The target is a bacterial 4-fold beta flower domain-containing protein, possibly just one domain of it: MRLVHLHLKRSVMSNELNPFPENEITPFYDSSGHALFYLHSDGKYFYHYDGTPIAYLYNHQCIISYLGQYLGWLHNGSIIDYKNGRYAFFTSHSSDGVSRPGRKSKPSRSSRQSRPAESSRMSRPSRPSRSSGWSENSNMTFFPNY

The starting binder is an antibody Fv: VH: QVQLQQSDAELVKPGASVKISCKASGYTFTQHEMHWAKQKPEQGLEWIGYIDPEFDNTKYNEKFKGKATLTADKSSSTAYMQLNSLTSEDSAVYFCKRQHPAHWGQGTTLTVSS VL: DIQMTQSPASLSVSVGETVTITCRASENIRGLVAWYQQKQGKSPQLLVYAASKLADGVPSRFSGSGSGTQYSLKINSLQSEDFGSYYCQHGLGSPYTFGGGTRLEIK

Predicted starting complex, target first:
Amino acid sequence: MRLVHLHLKRSVMSNELNPFPENEITPFYDSSGHALFYLHSDGKYFYHYDGTPIAYLYNHQCIISYLGQYLGWLHNGSIIDYKNGRYAFFTSHSSDGVSRPGRKSKPSRSSRQSRPAESSRMSRPSRPSRSSGWSENSNMTFFPNY
Amino acid sequence: QVQLQQSDAELVKPGASVKISCKASGYTFTQHEMHWAKQKPEQGLEWIGYIDPEFDNTKYNEKFKGKATLTADKSSSTAYMQLNSLTSEDSAVYFCKRQHPAHWGQGTTLTVSS
Amino acid sequence: DIQMTQSPASLSVSVGETVTITCRASENIRGLVAWYQQKQGKSPQLLVYAASKLADGVPSRFSGSGSGTQYSLKINSLQSEDFGSYYCQHGLGSPYTFGGGTRLEIK
Repeated sequence: MRLVHLHLKRSVMSNELNPFPENEITPFYDSSGHALFYLHSDGKYFYHYDGTPIAYLYNHQCIISYLGQYLGWLHNGSIIDYKNGRYAFFTSHSSDGVSRPGRKSKPSRSSRQSRPAESSRMSRPSRPSRSSGWSENSNMTFFPNY
Repeated sequence: QVQLQQSDAELVKPGASVKISCKASGYTFTQHEMHWAKQKPEQGLEWIGYIDPEFDNTKYNEKFKGKATLTADKSSSTAYMQLNSLTSEDSAVYFCKRQHPAHWGQGTTLTVSS
Repeated sequence: DIQMTQSPASLSVSVGETVTITCRASENIRGLVAWYQQKQGKSPQLLVYAASKLADGVPSRFSGSGSGTQYSLKINSLQSEDFGSYYCQHGLGSPYTFGGGTRLEIK
């Protein structure tokens, strides 16, 4: 009886949580299917394939720049752009939403550079309505520090 | 207009605990971190920590771990700081501060007297 | 921890003078510095954020500048209401420490 109640509560909240396996690299693809960056196997830190640290995952769901800006949030394995509510990037774990291209071959990963200190986070914007379609920022301009 | 209204001054004995409140109005409470600072009379400011009211995430200055506990109540738009095991070194004015852009509460004076 | 060394600790000046207060960070803080004014018995109020951006309602005689480890708050043509204490605070990495403060007094 209590087990069924706890299970239902957990399942209601799952679509915005990090769905990515621990101890695996998760590539992120732009609207054309190019792998631009990845989530490191710690499930927290994003790197460009050239090794540059570009952002981190806050509360298992929000993408934050090292300057403290809220850049996007996870939805069903994809990144939604805070600026416009559109899809910025997808993964092999993405489901529903925008029509996704085929994933192209991943680049070789360069050695990771040291992460900068995290700024105090800026005010969290109100989320725009999520919509079908690709963000015009489905490229590295999504990350202000890159 | 942003307003942070803190609870009234406290006079307490050593070993007690207090809970200072900070009621926010004029903005969306869950969209901003709430920070806390300590100021002894005629002295500088010390950063205590913050709470993110959206997620109940906290971060503490190591100096204040175990001394301060930060909480928030979304339904009343109120942040709280509990200070435990009080000593005379805890006598100070305590401020809440909204982050980005910063806005300060009026301060709560705590006097710990034996 | 990043230390913020603020100078001078106190300053006695006349109305109409120009004042500069400095903060030196122990490491590069990338312009992530705020400046506050605190009048006697009052809470601090934001003057400048992100090193050089004036907060709403702050008179243009206040300005902030700097980069890397060196930052300054400048008050042109000091007014009688500008007396009080001034603090810097960095925003790069917890703990978000304050400078030691500058007490500004009328000569």

The site centres on a target loop running from Pro116 to Ser126, rich in serine and carrying Arg121 and Arg124. Beside it lies a patch of strand and loop around Tyr58. Binder residues are marked VH or VL and numbered sequentially along each chain, not by an antibody scheme; unmarked residues are the target's.

Every structure here is a model, and every verdict on binding comes from calculation rather than experiment. Each design is compared with the parent, the best sequence up to that point.

## Design 1: VH 31

What does changing VH glutamine 31 to valine, in CDR-H1, do?

Prediction: Binding is expected to be far weaker. VH Gln31 rests against Arg124, pairs with its backbone and hydrogen-bonds to Ser126. With valine, the complex cannot be modelled reliably. A short, nonpolar side chain probably suits this polar stretch poorly. The parent stays.

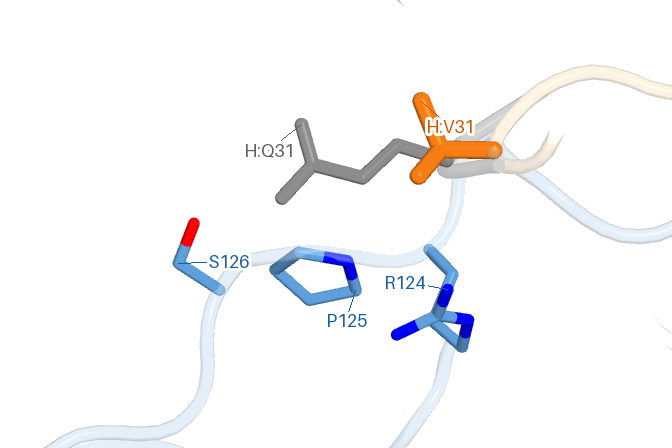
VH glutamine 31 to valine near Arg124, Pro125 and Ser126, with the old side chain gray, the new one orange and target residues blue. Throughout, dashed lines are the polar contacts of just the one model drawn; the text counts only contacts that most of the models share.

## Design 2: VH 100

How does VH histidine 100 to glutamate, in CDR-H3, fare?

Prediction: It comes out far behind and is dropped. VH His100 hydrogen-bonds to Ser120 and lies against Met122, whereas the variant has no dependable binding arrangement. A ring can offer both a polar group and a packing surface, which a charged carboxylate presumably cannot replace.

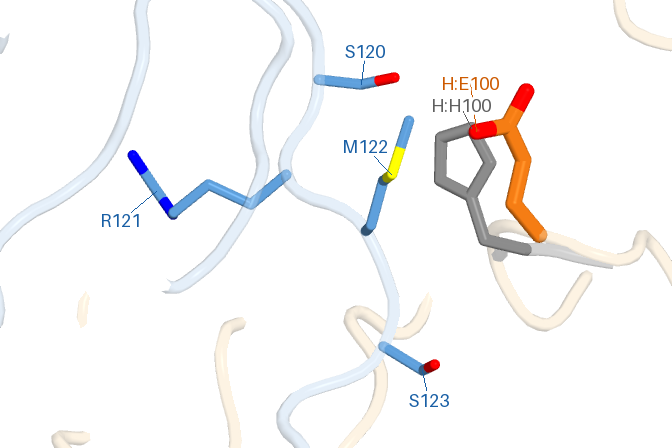
VH histidine 100 to glutamate, overlaid on the parent's pose, with Ser120 through Ser123.

## Design 3: VL 32

What follows from VL leucine 32 to glutamine, in CDR-L1?

Prediction: The modelled interaction gets stronger. VL Leu32 only grazes Ser119, while glutamine packs against both Ser119 and Leu67. Its longer reach and polar tip plausibly fit better between a serine and a hydrophobic neighbour. This design becomes the parent.

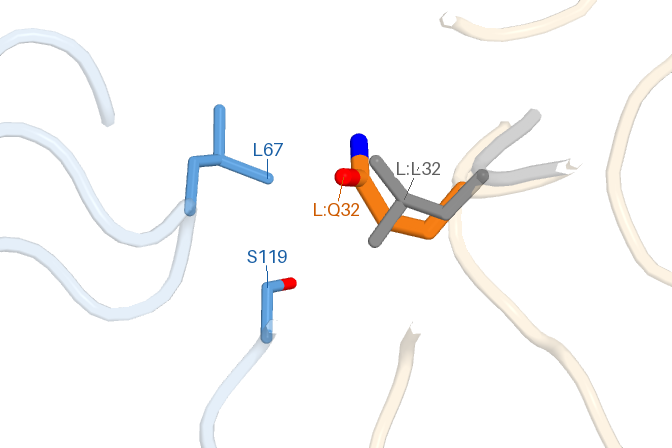
VL leucine 32 to glutamine beside Leu67 and Ser119.

## Design 4: VH 30

What is the effect of VH threonine 30 to aspartate, in CDR-H1?

Prediction: The design falls far behind and is discarded. In this parent, VH Thr30 makes only slight contact with Arg124. Aspartate forms a salt bridge and a backbone hydrogen bond with that arginine, so the contacts do not explain the loss. An added charge pair is no guarantee of improvement.

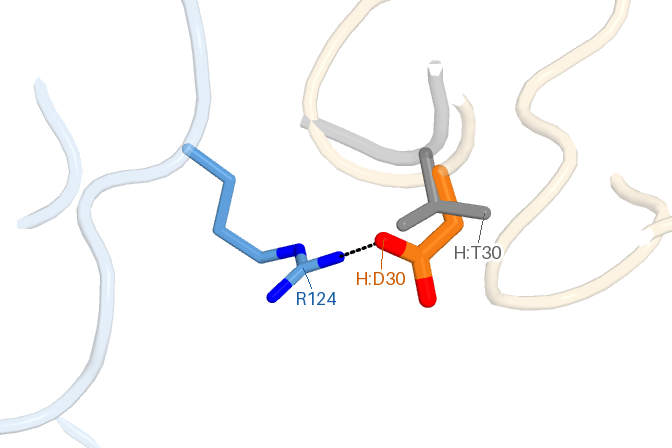
VH threonine 30 to aspartate next to Arg124.

## Design 5: VL 91

How does the interface respond to VL glycine 91 to tyrosine, in CDR-L3?

Prediction: Predicted binding is stronger. Tyrosine keeps the glycine's backbone pairing with Ser120 and adds a hydrogen bond from its own backbone to Ser119. VH His100 now packs against Ser120, and VL Arg30 against Leu67. Since the ring itself gains no clear target contact, it may help by steadying the surrounding loops. The substitution joins VL Gln32 in the parent.

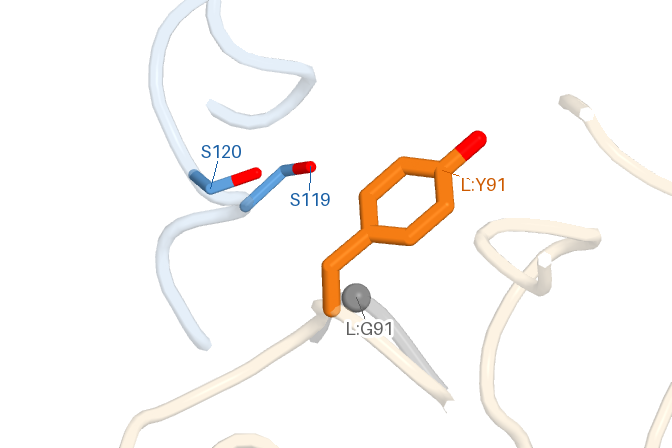
VL glycine 91 to tyrosine with Ser119 and Ser120.

## Design 6: VH 55

What happens with VH phenylalanine 55 to leucine, in CDR-H2?

Prediction: The modelled interaction gets much weaker. VH Phe55 spreads across Val12, Tyr58, Asn59 and Gln61, but leucine reaches only Tyr58 and Asn59. VH Asn57 also stops packing against Tyr58, and VH Gln31 loses a hydrogen bond to the Arg124 backbone. The patch seems to need a broad, flat side chain more than hydrophobicity alone. Phenylalanine is retained.

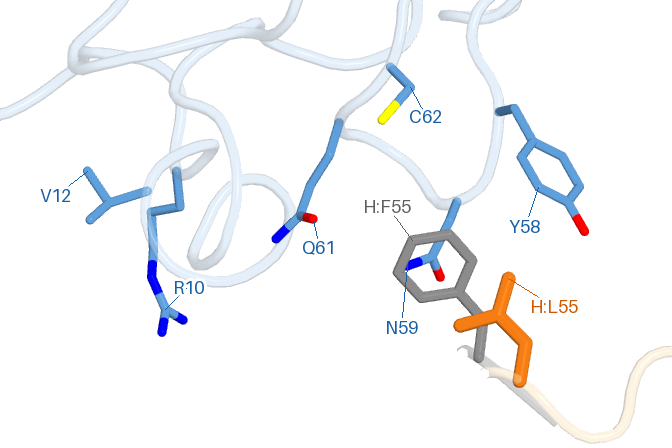
VH phenylalanine 55 to leucine among Arg10, Val12, Tyr58, Asn59, Gln61 and Cys62.

## Design 7: VH 31

Where does VH glutamine 31 to tyrosine leave the design?

Prediction: It finishes far behind the parent. Tyrosine preserves the backbone pairing with Arg124 and packs against it, but gives up glutamine's side-chain hydrogen bonds to Ser126 and the Arg124 backbone. VH Thr30 loses its backbone bond to Arg124 too. Together with valine, this suggests that the flexible amide matters here, and glutamine stays.

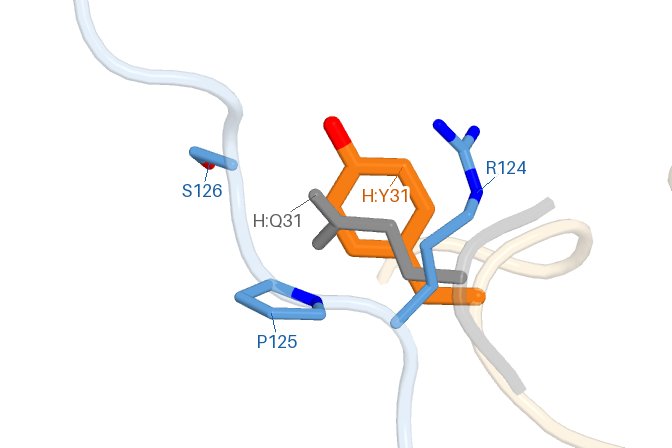
VH glutamine 31 to tyrosine alongside Arg124, Pro125 and Ser126.

## Design 8: VH 50

What comes of VH tyrosine 50 to leucine, in CDR-H2?

Prediction: The substitution is expected to be tolerated, with no real gain. VH Tyr50 hydrogen-bonds to Arg121, which leucine hardly reaches. VH Glu33 picks up packing against Arg121 and a hydrogen bond to its backbone, perhaps compensating, although positively charged VH Lys59 also comes close to the arginine. The parent is unchanged.

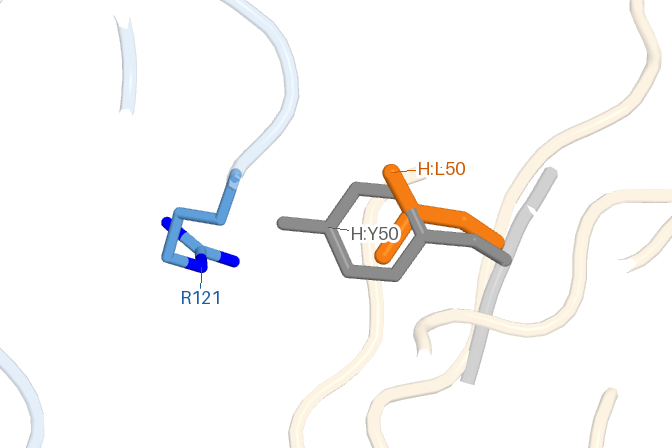
VH tyrosine 50 to leucine near Arg121.

## Design 9: VH 99

What does VH glutamine 99 to tyrosine, in CDR-H3, bring?

Prediction: Predicted binding is weaker, so glutamine remains. Its hydrogen bond to Ser120 is replaced by simple packing, and neighbouring VH His100 no longer packs against that serine. The small hydroxyl side chain appears better served by an amide partner than by a bulky ring.

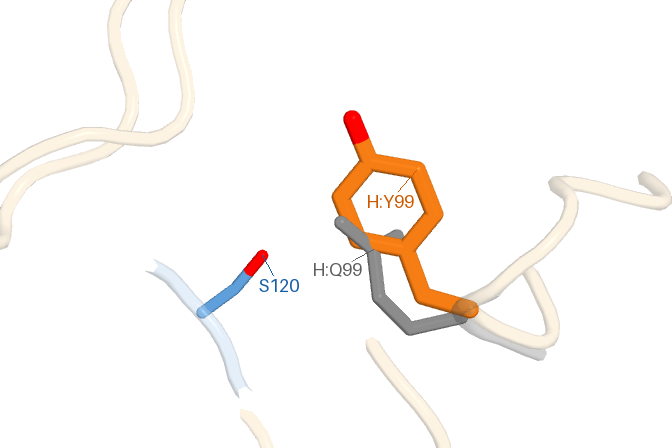
VH glutamine 99 to tyrosine beside Ser120.

## Design 10: VL 92

How does VL leucine 92 to aspartate, in CDR-L3, compare?

Prediction: It comes out about level and is not adopted. VL Leu92 packs against Ala117 and Ser119; aspartate instead hydrogen-bonds to Ser119 through both backbone and side chain. VL Arg30 gains bonds to Ser119 and the backbones of Tyr66 and Ala117. However, the backbone bonds from VL Tyr91 to Ser119 and from VL Gly93 to Glu118 disappear, so gains and losses may cancel.

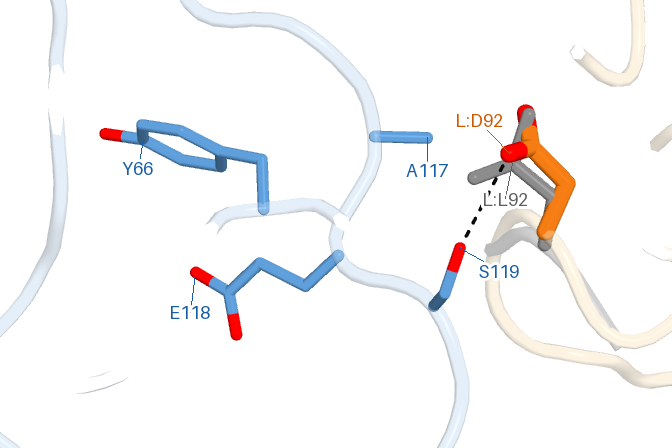
VL leucine 92 to aspartate with Tyr66, Ala117, Glu118 and Ser119.

## Design 11: VL 92

What about VL leucine 92 to glutamine?

Prediction: The modelled interaction is essentially unchanged. Glutamine trades leucine's packing for backbone hydrogen bonds to Ser119, and VL Arg30 makes the same new bonds as with aspartate. VL Gly93 again releases Glu118, and VL Gln32 loses a hydrogen bond it makes to Ser119 in the parent. This looks like another even exchange, and the parent stands.

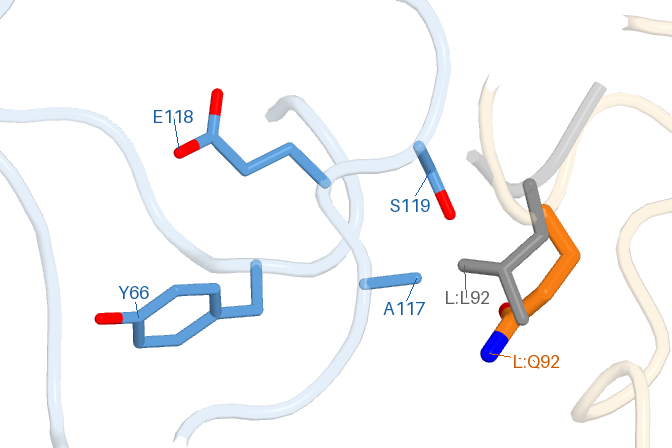
VL leucine 92 to glutamine with Tyr66, Ala117, Glu118 and Ser119.

## Design 12: VH 50

What results from VH tyrosine 50 to aspartate?

Prediction: Expected binding stays about the same. The tyrosine's hydrogen bond to Arg121 goes, and aspartate, despite its opposite charge, makes no lasting target contact. As with leucine, VH Glu33 engages Arg121 more closely and VH Lys59 draws near. The tyrosine therefore seems dispensable, but it stays because nothing is gained.

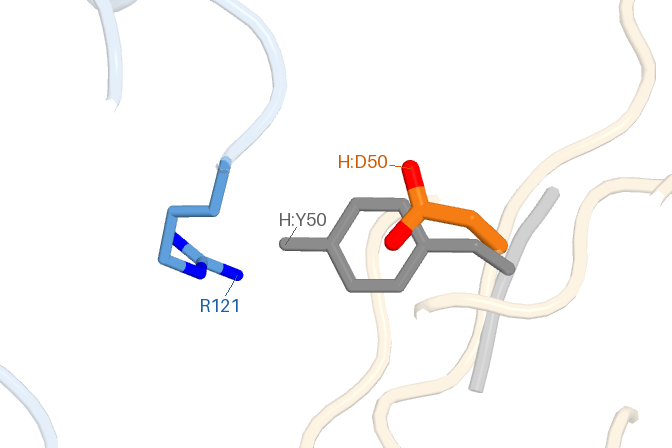
VH tyrosine 50 to aspartate near Arg121.

## Design 13: VH 55

How does VH phenylalanine 55 to alanine turn out?

Prediction: The substitution is predicted to be damaging and is set aside. Alanine still touches Tyr58 and Asn59 but loses Val12 and Gln61, again pointing to the value of the ring's coverage. It costs less than leucine, so size alone cannot explain both results; leucine's disturbance of other contacts may contribute.

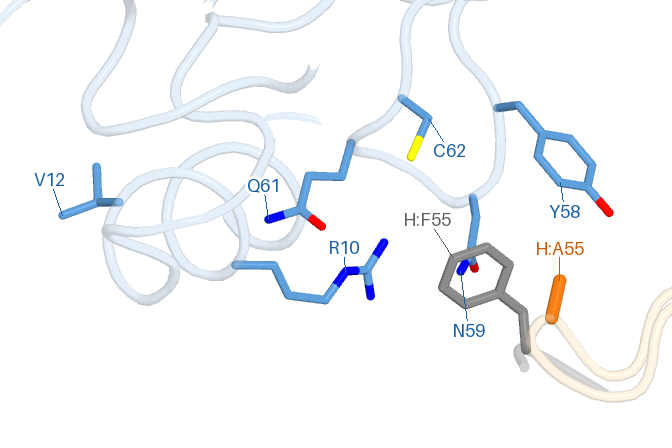
VH phenylalanine 55 to alanine among Arg10, Val12, Tyr58, Asn59, Gln61 and Cys62.

## Design 14: VL 92

What does VL leucine 92 to asparagine do?

Prediction: It comes out ahead and becomes the parent. Leucine's packing gives way to backbone hydrogen bonds with Ser119, and VL Arg30 bonds to Ser119 and the Ala117 backbone. The hydrogen bonds from VL Gln32 to Ser119 and from VL Gly93 to Glu118 are lost. Glutamine makes nearly the same trade without benefit, so the contacts leave the advantage unexplained. A short, neutral amide may simply fit this loop more comfortably.

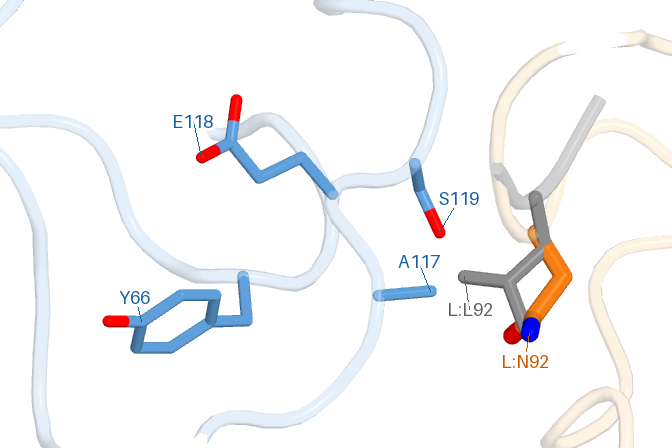
VL leucine 92 to asparagine with Tyr66, Ala117, Glu118 and Ser119.

## Design 15: VH 52

What is the outcome of VH aspartate 52 to valine, in CDR-H2?

Prediction: It lands far behind, and aspartate is kept. VH Asp52 hydrogen-bonds to Tyr58, whereas the valine variant yields no trustworthy model of the complex. Valine's side chain cannot accept a hydrogen bond, which likely removes an anchor for this loop.

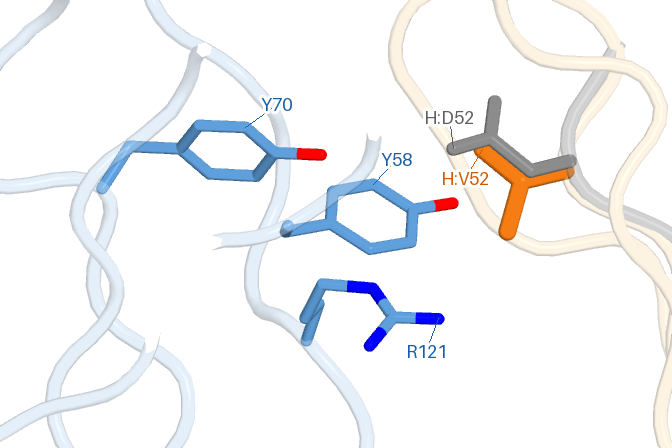
VH aspartate 52 to valine, overlaid on the parent's pose, with Tyr58, Tyr70 and Arg121.

## What the predictions favor

The best overall is design 14, which carries VL leucine 32 to glutamine, VL glycine 91 to tyrosine and VL leucine 92 to asparagine. Its interface is modelled with confidence, and its predicted binding is far stronger than the starting antibody's.

Its sequence is: VH: QVQLQQSDAELVKPGASVKISCKASGYTFTQHEMHWAKQKPEQGLEWIGYIDPEFDNTKYNEKFKGKATLTADKSSSTAYMQLNSLTSEDSAVYFCKRQHPAHWGQGTTLTVSS VL: DIQMTQSPASLSVSVGETVTITCRASENIRGQVAWYQQKQGKSPQLLVYAASKLADGVPSRFSGSGSGTQYSLKINSLQSEDFGSYYCQHYNGSPYTFGGGTRLEIK

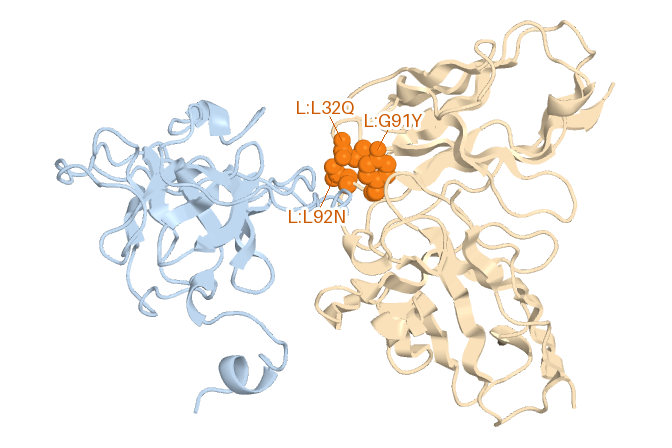
The final complex, with the target pale blue, the binder pale orange and the side chains that differ from the start as orange spheres.

The predictions favor keeping the VH anchors: glutamine at 31 for Arg124 and Ser126, aspartate at 52 and a broad aromatic ring at 55 for the Tyr58 patch, and glutamine at 99 and histidine at 100 for Ser120 and Met122. VH Glu33 and VH Glu54 form salt bridges with Arg121 and Arg124, though neither was varied. VH 50 tolerates quite different side chains.

The predicted gains lie in VL, around Ser119, Ser120 and Leu67: glutamine at 32, tyrosine at 91 and asparagine at 92, where aspartate and glutamine only match leucine. The models argue against putting valine or tyrosine at VH 31, valine at VH 52 or tyrosine at VH 99, and against shrinking VH Phe55. They also discourage adding acids just because the target loop carries arginines, since aspartate at VH 30 and glutamate at VH 100 both fall far behind.